# A nanobody against an OmpR-family response regulator

A tryptophan on one of the target's β-strands stands out at this binding site, offering both a broad aromatic ring and a stretch of backbone open to hydrogen bonding. The target is an OmpR-family response regulator from a two-component system of Lentzea flaviverrucosa, and the sequence used here may be a single domain of it. The binder is a nanobody of 121 residues.

Target sequence: MDEDSLEVWRNGEPIRLSATEFKLLRFMMINEERVISKAQILSYVWNVDFASDSRNVEIYVHYLRRKLNLPDEQLIRTIRGVGYQLRSQ

Starting nanobody: QVQLQESGGGLVQAGGSLRLSCAASGRTRLVLQYGWFRQAPGKEREFVAAILTIGGTTNYADSVKGRFTISRDNAKNTVYLQMNSLKPEDTAVYYCAALQPLEGPKGKWYWGQGTQVTVSS

Co-folded model of the target and the binder:
């Protein structure tokens, strides 16, 4: 088995993350427990030339929530008026 | 660049229990998932169990569900595999693995050297 993979194992099966999803997740992991703003996420993940509005952040946070969390767990939290937070348990 | 060292393997009678440990060192903050895989002689390496570092969600192969438990001690950077109700078919070299995101589109799995588990009938 080649060990270079975008796959995360969930429920005994691999789930593939896109490059953008990995980049967002890496940024949140670096800043674990800290609230990071949508502007910071846009800058890090999409850089200035790519960012047009914050809807991309919301879409990819949704993708990560779906792929990584069990139902009803809130590991990636929205902090209203501030940004997002990855919580460790 | 995470380094992984397994321990705790050995010889055990069928029905017995064994606990494997995997000590992680190096850049452990960026590990997304730890896992255990195993490889019996003449067979392909197969998935056994995994734990996400985010939230601690665990996943198991069907062949070990209800018998094996993966867990993690963040303070010690150590991952465990508690193996109960062992069967001769669990005999294999068990490998600890860690998935780290990399710059760009790929994550990379890092592997330990393996620890032998032998279950006698």
């Amino acid at each position: 088995m080649d060990e270079d993979s975008l796959e995360v194992w969930r429920n005994g099966e691999p789930i593939r993350l896109s490059a953008t999803e990995f980049k967002l997740l890496r940024f949140m992991m670096i800043n674990e427990e800290r609230v990071i703003s949508k502007a910071q996420i846009l800058s890090y993940v999409w850089n200035v030339d790519f960012a047009s509005d914050s809807r991309n952040v919301e879409i990819y946070v949704h993708y990560l929530r779906r792929k990584l969390n069990l139902p009803d767990e809130q590991l990636i939290r929205t902090i209203r008026g501030v940004g997002y937070q990855l919580r460790s348990q | 660049q995470v380094q992984l060292q397994e321990s705790g393997g050995g010889l055990v009678q069928a029905g017995g229990s064994l606990r494997l440990s995997c000590a992680a060192s190096g850049r452990t903050r960026l590990v997304l998932q730890y896992g255990w895989f195993r490889q019996a002689p003449g067979k392909e390496r197969e998935f056994v169990a995994a734990i996400l570092t985010i939230g601690g969600t665990t996943n198991y192969a069907d062949s070990v569900k209800g018998r094996f438990t993966i867990s993690r001690d963040n303070a010690k950077n150590t991952v465990y595999l508690q193996m109960n109700s062992l069967k001769p078919e669990d005999t294999a070299v068990y490998y600890c693995a860690a998935l780290q995101p990399l710059e760009g589109p790929k994550g990379k799995w890092y592997w330990g050297q393996g620890t032998q588990v032998t279950v006698s009938s």

Every structure and binding effect described here is computed, and however reasonable it looks, none has been measured. Residues are numbered sequentially along each chain, without an antibody numbering scheme.

The tryptophan is the target's Trp9. In the starting model it is surrounded by the nanobody's Gln33, Phe37, Phe47 and Trp109, while Gln33 and Asn59 hydrogen-bond to its backbone. The nanobody's CDR1 and CDR3 loops reach a helix bearing the target's Phe22, Leu25, Arg26 and Met29, and its framework residue Arg45 forms a salt bridge with the target's Glu3. Each step mutates the best design so far and is compared with it.

## Step 1: L30V

The predicted effect of L30V, in CDR1, is negative. The nanobody's Leu30 only grazes the target's Arg26, Met29 and Ile30, and with the shorter, β-branched valine the complex cannot be modelled with confidence. Such light contacts do not explain the result. The starting design stays in place.

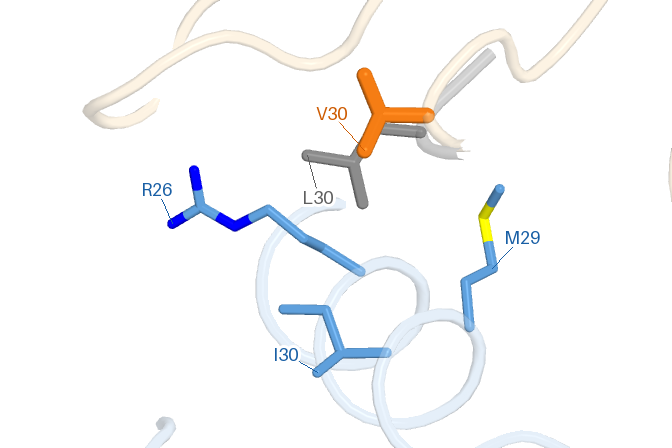
L30V beside the target's Arg26, Met29 and Ile30, with the old side chain in gray, the new one in orange and target residues in blue. Dashes in these pictures mark polar contacts in a single prediction; a bond that most other predictions lack is treated as absent in the text.

## Step 2: T57I

T57I, in CDR2, is predicted to strengthen binding greatly. Threonine makes only glancing contact with the target's Leu68 and Leu70, whereas isoleucine settles against Leu70. The mutation keeps the β-branch but replaces a hydroxyl with hydrocarbon, which probably suits this leucine-rich surface better.

Other contacts shift too. The nanobody's Leu30 now rests on the target's Met29, and its Trp109 gains a hydrogen bond to the backbone of Glu7, while its Ile54 leaves Leu25 and Met29. This becomes the best design so far, and Ile57 is carried forward.

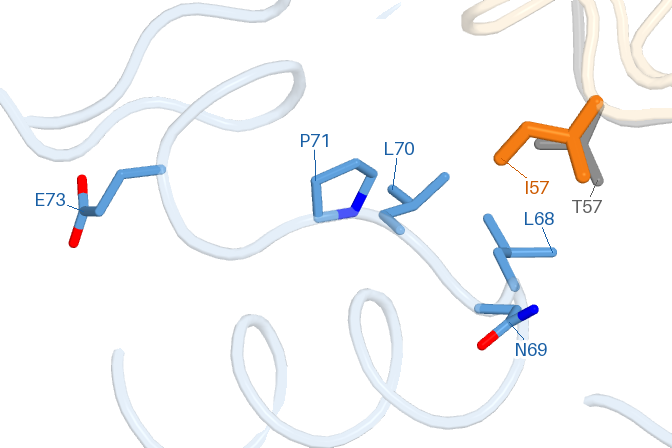
T57I with the target's Leu68, Asn69, Leu70, Pro71 and Glu73.

## Step 3: L52I and L102M

With L52I in CDR2 and L102M in CDR3 together, predicted binding is much weaker. The nanobody's Leu52 lies against the target's Leu68, but isoleucine, which branches closer to the backbone, only brushes Leu68 and Trp9. At position 102, methionine skims the target's Arg26 just as leucine does.

The nanobody's Trp109 picks up contact with Ser5, while its Asn59 loses a hydrogen bond to the backbone of Gly12. Looser packing at position 52 is a plausible cause, but the two mutations cannot be judged separately. Neither is kept.

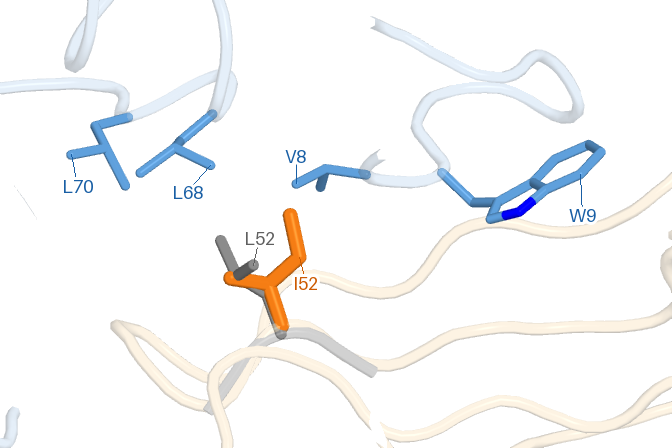
L52I with the target's Val8, Trp9, Leu68 and Leu70.

## Step 4: I57D

I57D greatly reduces predicted binding. Aspartate gives up isoleucine's contact with the target's Leu70 and makes only faint contact with Arg10 and Asn69, forming no salt bridge with the arginine. The hydrogen bonds from the nanobody's Asn59 to the Gly12 backbone and from its Trp109 to the Glu7 backbone also disappear.

Threonine, isoleucine and aspartate together suggest that position 57 is best served by a nonpolar group that reaches Leu70. Ile57 stays.

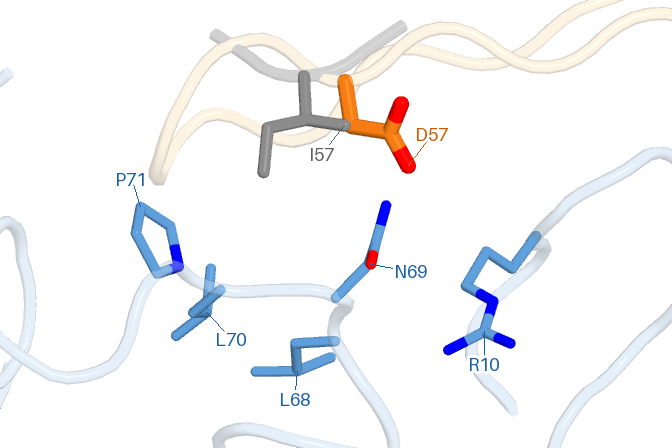
I57D with the target's Arg10, Leu68, Asn69, Leu70 and Pro71.

## Step 5: L52F

The L52F variant is expected to be a much weaker binder. Phenylalanine preserves leucine's contact with the target's Leu68 and adds one with Val8, so the contacts alone do not account for the loss. A rigid ring may fit poorly in a space that accommodates leucine. The isoleucine of step 3 is consistent with a need for a particular shape here, although it came with a second mutation. Leu52 is retained.

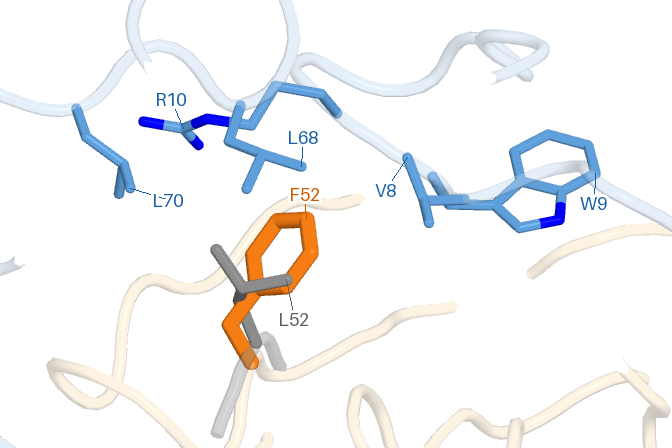
L52F with the target's Val8, Trp9, Arg10, Leu68 and Leu70.

## Step 6: P101W

For P101W, in CDR3, the predicted effect is negative. The nanobody's Pro101 sits against Phe22, Arg26 and Met29 on the target's helix. Tryptophan keeps Phe22 and Arg26 but, for all its size, loses Met29, and the nanobody's Ile54 comes away from Leu75. Proline's compact ring and restricted backbone may hold the loop against the helix in a way tryptophan cannot. The mutation is dropped.

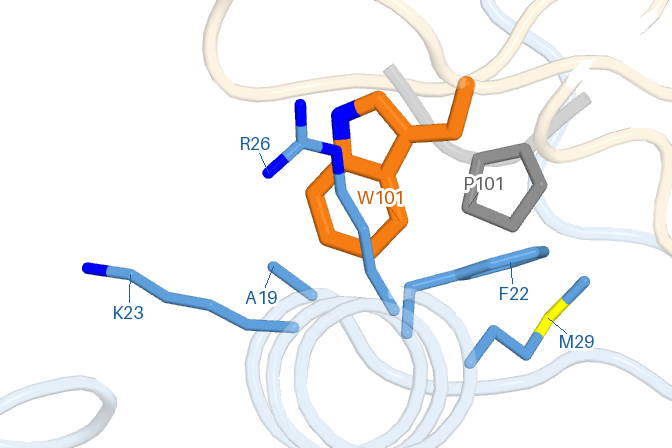
P101W with the target's Ala19, Phe22, Lys23, Arg26 and Met29.

## Step 7: N59I and L102I

Combining N59I in CDR2 with L102I in CDR3 makes predicted binding far weaker. The nanobody's Asn59 hydrogen-bonds to the backbone of the target's Trp9 and Gly12 and lies along Arg10 and Asn11, while its Leu102 hardly meets Arg26. The double mutant yields no reliable model of the complex, so its contacts are unknown.

An isoleucine side chain cannot form hydrogen bonds, which makes position 59 the likelier cause, though this step does not isolate it. Both mutations are set aside.

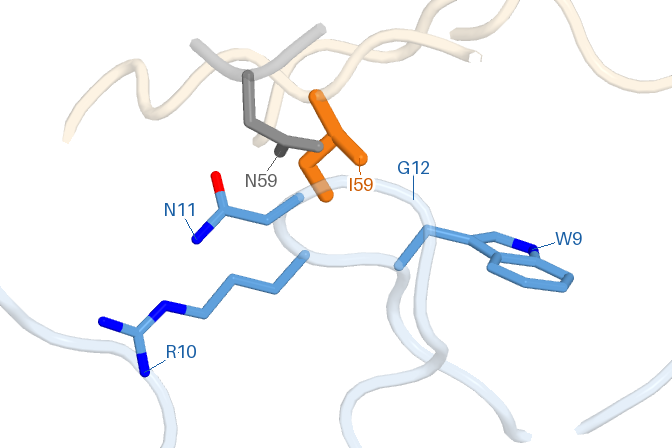
N59I with the target's Trp9, Arg10, Asn11 and Gly12.

## Step 8: L99Y

L99Y, in CDR3, is predicted to weaken binding sharply. Leucine rests on the target's Val8, whereas tyrosine lies against Glu7 and Phe22 instead. The nanobody's Pro101 loses its packing against Arg26, and the hydrogen bonds from Asn59 to the Gly12 backbone and from Trp109 to the Glu7 backbone are lost. The longer aromatic side chain seems to find room only by disturbing contacts on both the strand and the helix. Leu99 remains.

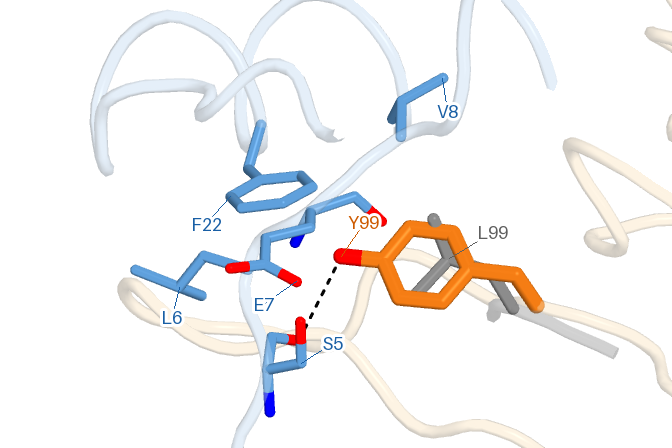
L99Y with the target's Ser5, Leu6, Glu7, Val8 and Phe22.

## Step 9: L32M

Predicted binding falls steeply with L32M, in CDR1. Leucine contacts the target's Leu25 and Met29, and methionine keeps both while extending to Phe22 and Arg26. Elsewhere, the nanobody's Pro105 gains contact with Lys23 and its Ile54 loses Leu75.

These changes offer no clear explanation, though a flexible, unbranched chain may pay more to be held in place than leucine does. As in step 5, touching more of the target does not guarantee a better prediction. Leu32 is kept.

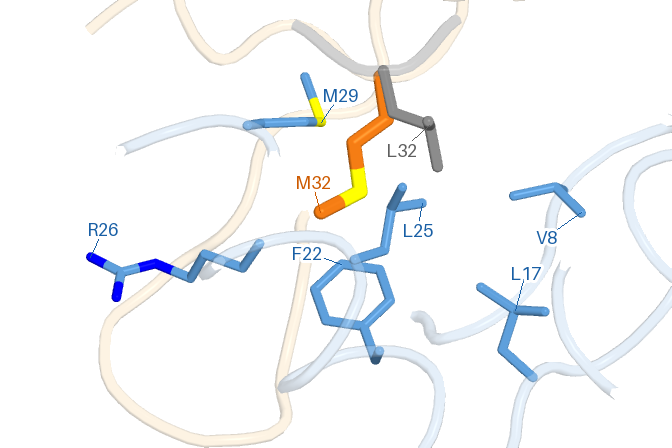
L32M with the target's Val8, Leu17, Phe22, Leu25, Arg26 and Met29.

## Step 10: P101D

Predicted binding is reduced by P101D. Aspartate stays against the target's Phe22 and Arg26 and forms a salt bridge with the arginine, but it loses proline's contact with Met29.

The surrounding loop rearranges its contacts. The nanobody's Glu103 gains packing against Arg26, the Gly104 backbone hydrogen-bonds to that residue, and Lys106 meets Leu6. Meanwhile its Leu99 leaves Val8, its Pro105 leaves Ala19, and its Asn59 loses the bond to Gly12. Since both tryptophan and aspartate fall short, proline's shape or rigidity probably matters more here than added bulk or a complementary charge. Pro101 stays.

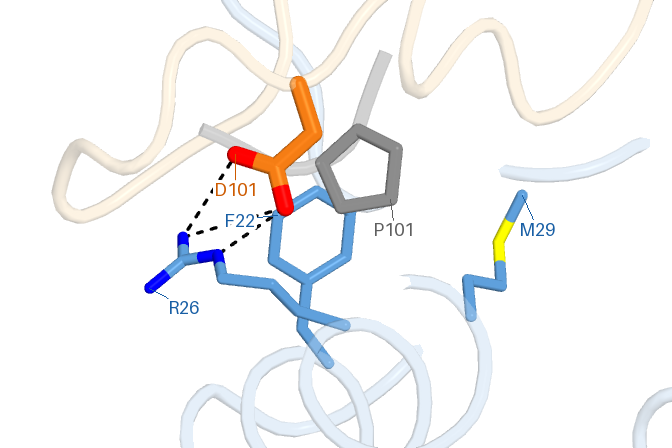
P101D with the target's Phe22, Arg26 and Met29.

## Step 11: G55M

G55M, in CDR2, has a strongly negative predicted effect. The nanobody's Gly55 sits just within reach of the target's Leu75 and Ser88, and with methionine there the placement of the nanobody becomes uncertain. Glycine allows close approach and backbone angles that other residues resist, and either property could matter in this loop. The glycine is retained.

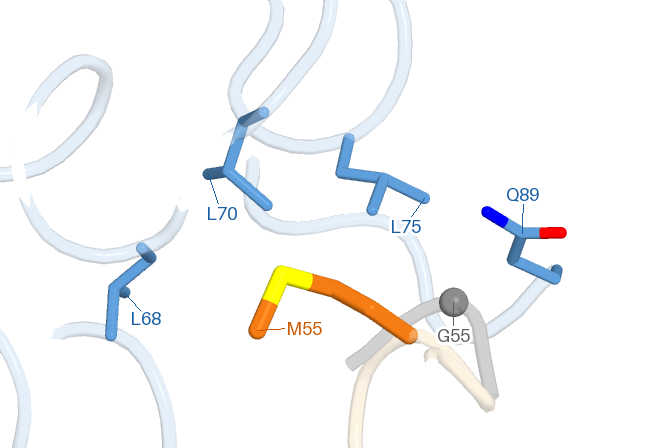
G55M with the target's Leu68, Leu70, Leu75 and Gln89.

## Step 12: N59Q

N59Q is expected to give a far weaker binder. Glutamine carries the same amide as asparagine, one methylene farther out. It still touches the target's Arg10, but it hydrogen-bonds to the backbone of Asn11 in place of Trp9 and Gly12. A new hydrogen bond from the nanobody's Gly55 backbone to the target's Gln89 evidently does not compensate.

This single mutation suggests that the reach of the amide matters as well as its chemistry, and it fits the result with isoleucine in step 7. Asn59 stays.

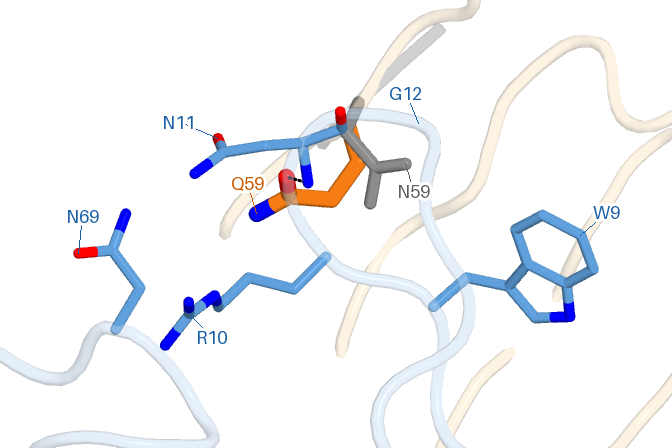
N59Q with the target's Trp9, Arg10, Asn11, Gly12 and Asn69.

## Step 13: P105G

With P105G, in CDR3, predicted binding is improved. Proline rests on the target's Ala19, whereas glycine only skirts Leu6, Ala19, Phe22 and Lys23. No new close contact explains the gain. Removing the proline ring may let this part of the loop take a less strained path, in contrast to position 101, where proline is favored. The variant becomes the best design so far, carrying Gly105 along with Ile57.

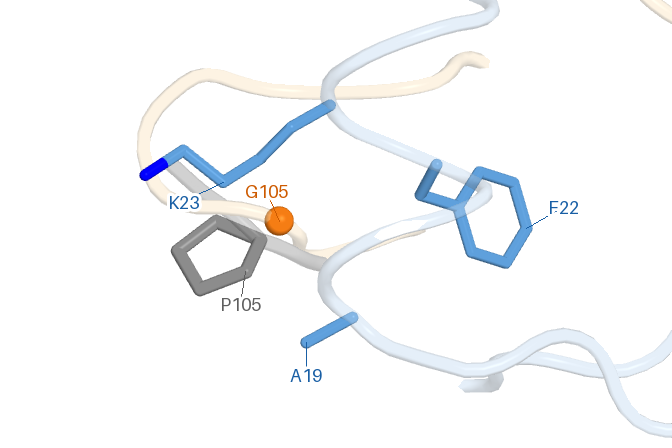
P105G with the target's Ala19, Phe22 and Lys23.

## Step 14: K106R and K108R

K106R and K108R, both in CDR3, are together predicted to strengthen binding. The nanobody's Lys106 has only slight contact with the target's Leu6 and Phe22, while Arg106 forms a salt bridge with Asp4. Lys108 lies against Glu3, and Arg108 keeps that contact while also touching Asp4 and forming a salt bridge with it.

More of the target's N-terminus is engaged as well: the nanobody's Tyr95 meets Met1, its Tyr110 meets Asp2, and its Trp111 backbone hydrogen-bonds to Asp2. The charge is unchanged, so the gain may come from arginine's longer reach and its flat guanidinium group, which pairs well with carboxylates. Neither mutation can be credited alone, and both pass into the new best design so far.

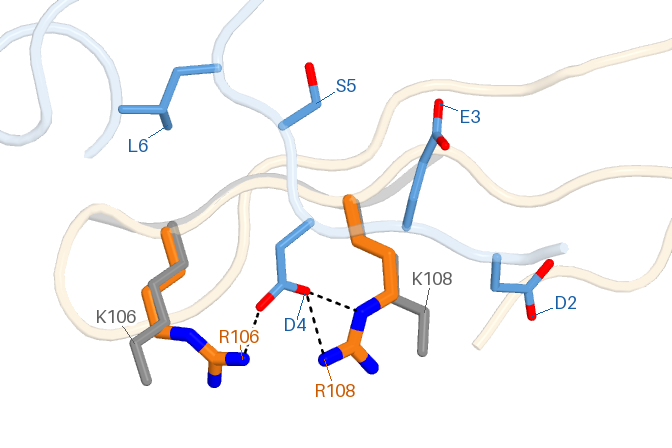
K106R and K108R with the target's Asp2, Glu3, Asp4, Ser5 and Leu6.

## Step 15: L102W

Predicted binding is weaker with L102W. Tryptophan, like leucine, only grazes the target's Arg26, and the hydrogen bond between the nanobody's Trp111 backbone and the target's Asp2 is lost. The local contacts say little about why, but the large ring apparently finds no surface to cover. Leu102 is kept.

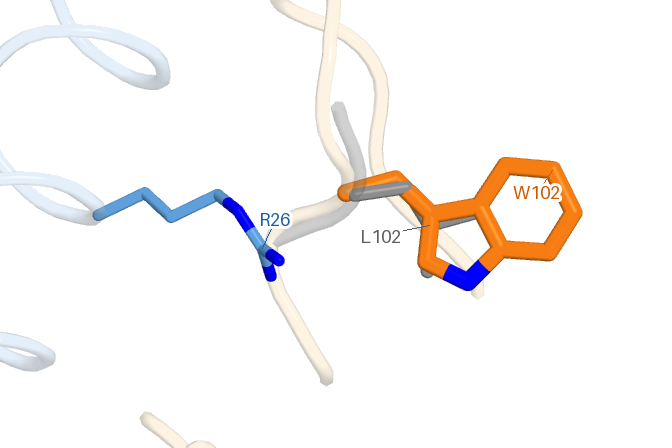
L102W with the target's Arg26.

## Step 16: G55I

The predicted effect of G55I is negative. Where glycine just reaches the target's Leu75, isoleucine presses against both Gln74 and Leu75. The nanobody also gains a backbone hydrogen bond between its Ile54 and Gln89, and contacts of Pro101 with Met29 and Arg108 with Asp2.

In exchange, the nanobody's Leu32 loses Leu25, its Leu52 loses Leu68, and its Ile57 loses Leu70. A side chain at position 55 may push CDR2 off its leucine partners, which would also fit the result with methionine. Gly55 stays.

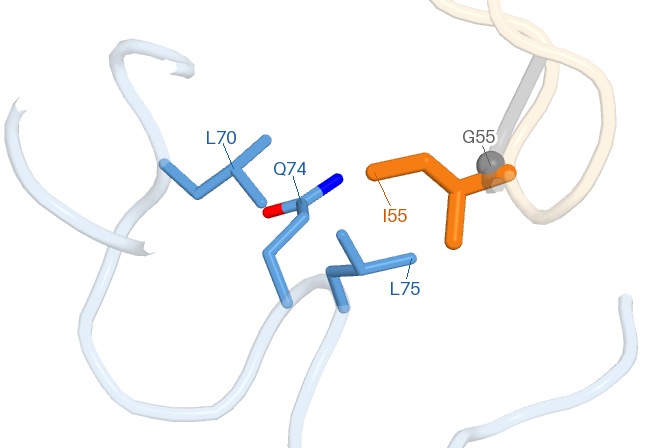
G55I with the target's Leu70, Gln74 and Leu75.

## The resulting design

The best design overall is the one from step 14, carrying T57I, P105G, K106R and K108R. Its predicted binding is much stronger than that of the starting nanobody, and its interface is modelled with confidence.

Final nanobody: QVQLQESGGGLVQAGGSLRLSCAASGRTRLVLQYGWFRQAPGKEREFVAAILTIGGITNYADSVKGRFTISRDNAKNTVYLQMNSLKPEDTAVYYCAALQPLEGGRGRWYWGQGTQVTVSS

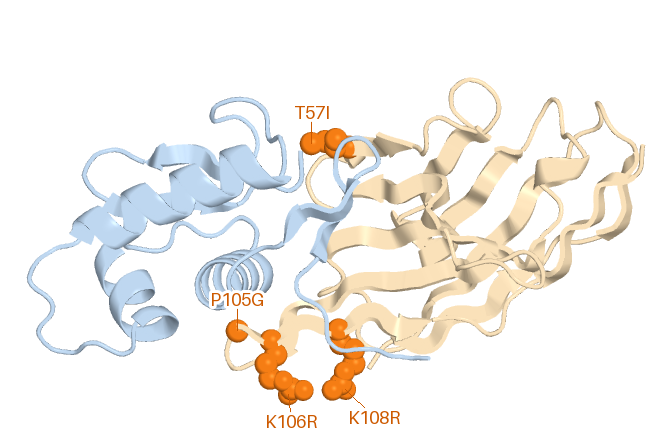
The whole final complex, with the target in pale blue, the nanobody in pale orange and the side chains that differ from the start as orange spheres.

## What this target wants from a binder

The modelled interface centers on the target's Trp9, enclosed by the nanobody's Gln33, Phe37, Phe47 and Trp109, none of which is varied here. Beside it, the predictions favor asparagine at nanobody position 59, with an amide at the right distance to bond to the target's backbone at Trp9 and Gly12.

On the hydrophobic surfaces, they favor aliphatic side chains of matching shape: isoleucine at 57 against the target's Leu70, and leucines at 52 against Leu68, at 99 against Val8, at 32 against Leu25 and Met29, and at 30 beside Met29 and Ile30. In the loops they favor proline at 101, against the target's Phe22 and Arg26, and glycine at 55 and 105. The acidic N-terminus is best matched by the arginine pair at 106 and 108, which meets Asp4 while the nanobody's Arg45 pairs with Glu3.

The predictions disfavor aromatic rings at positions 52, 99, 101 and 102, aspartate at 57 or 101, and bulky side chains at 55. They also warn against seemingly mild exchanges such as L30V, L32M and N59Q, and against gaining a new contact at the cost of those already in place.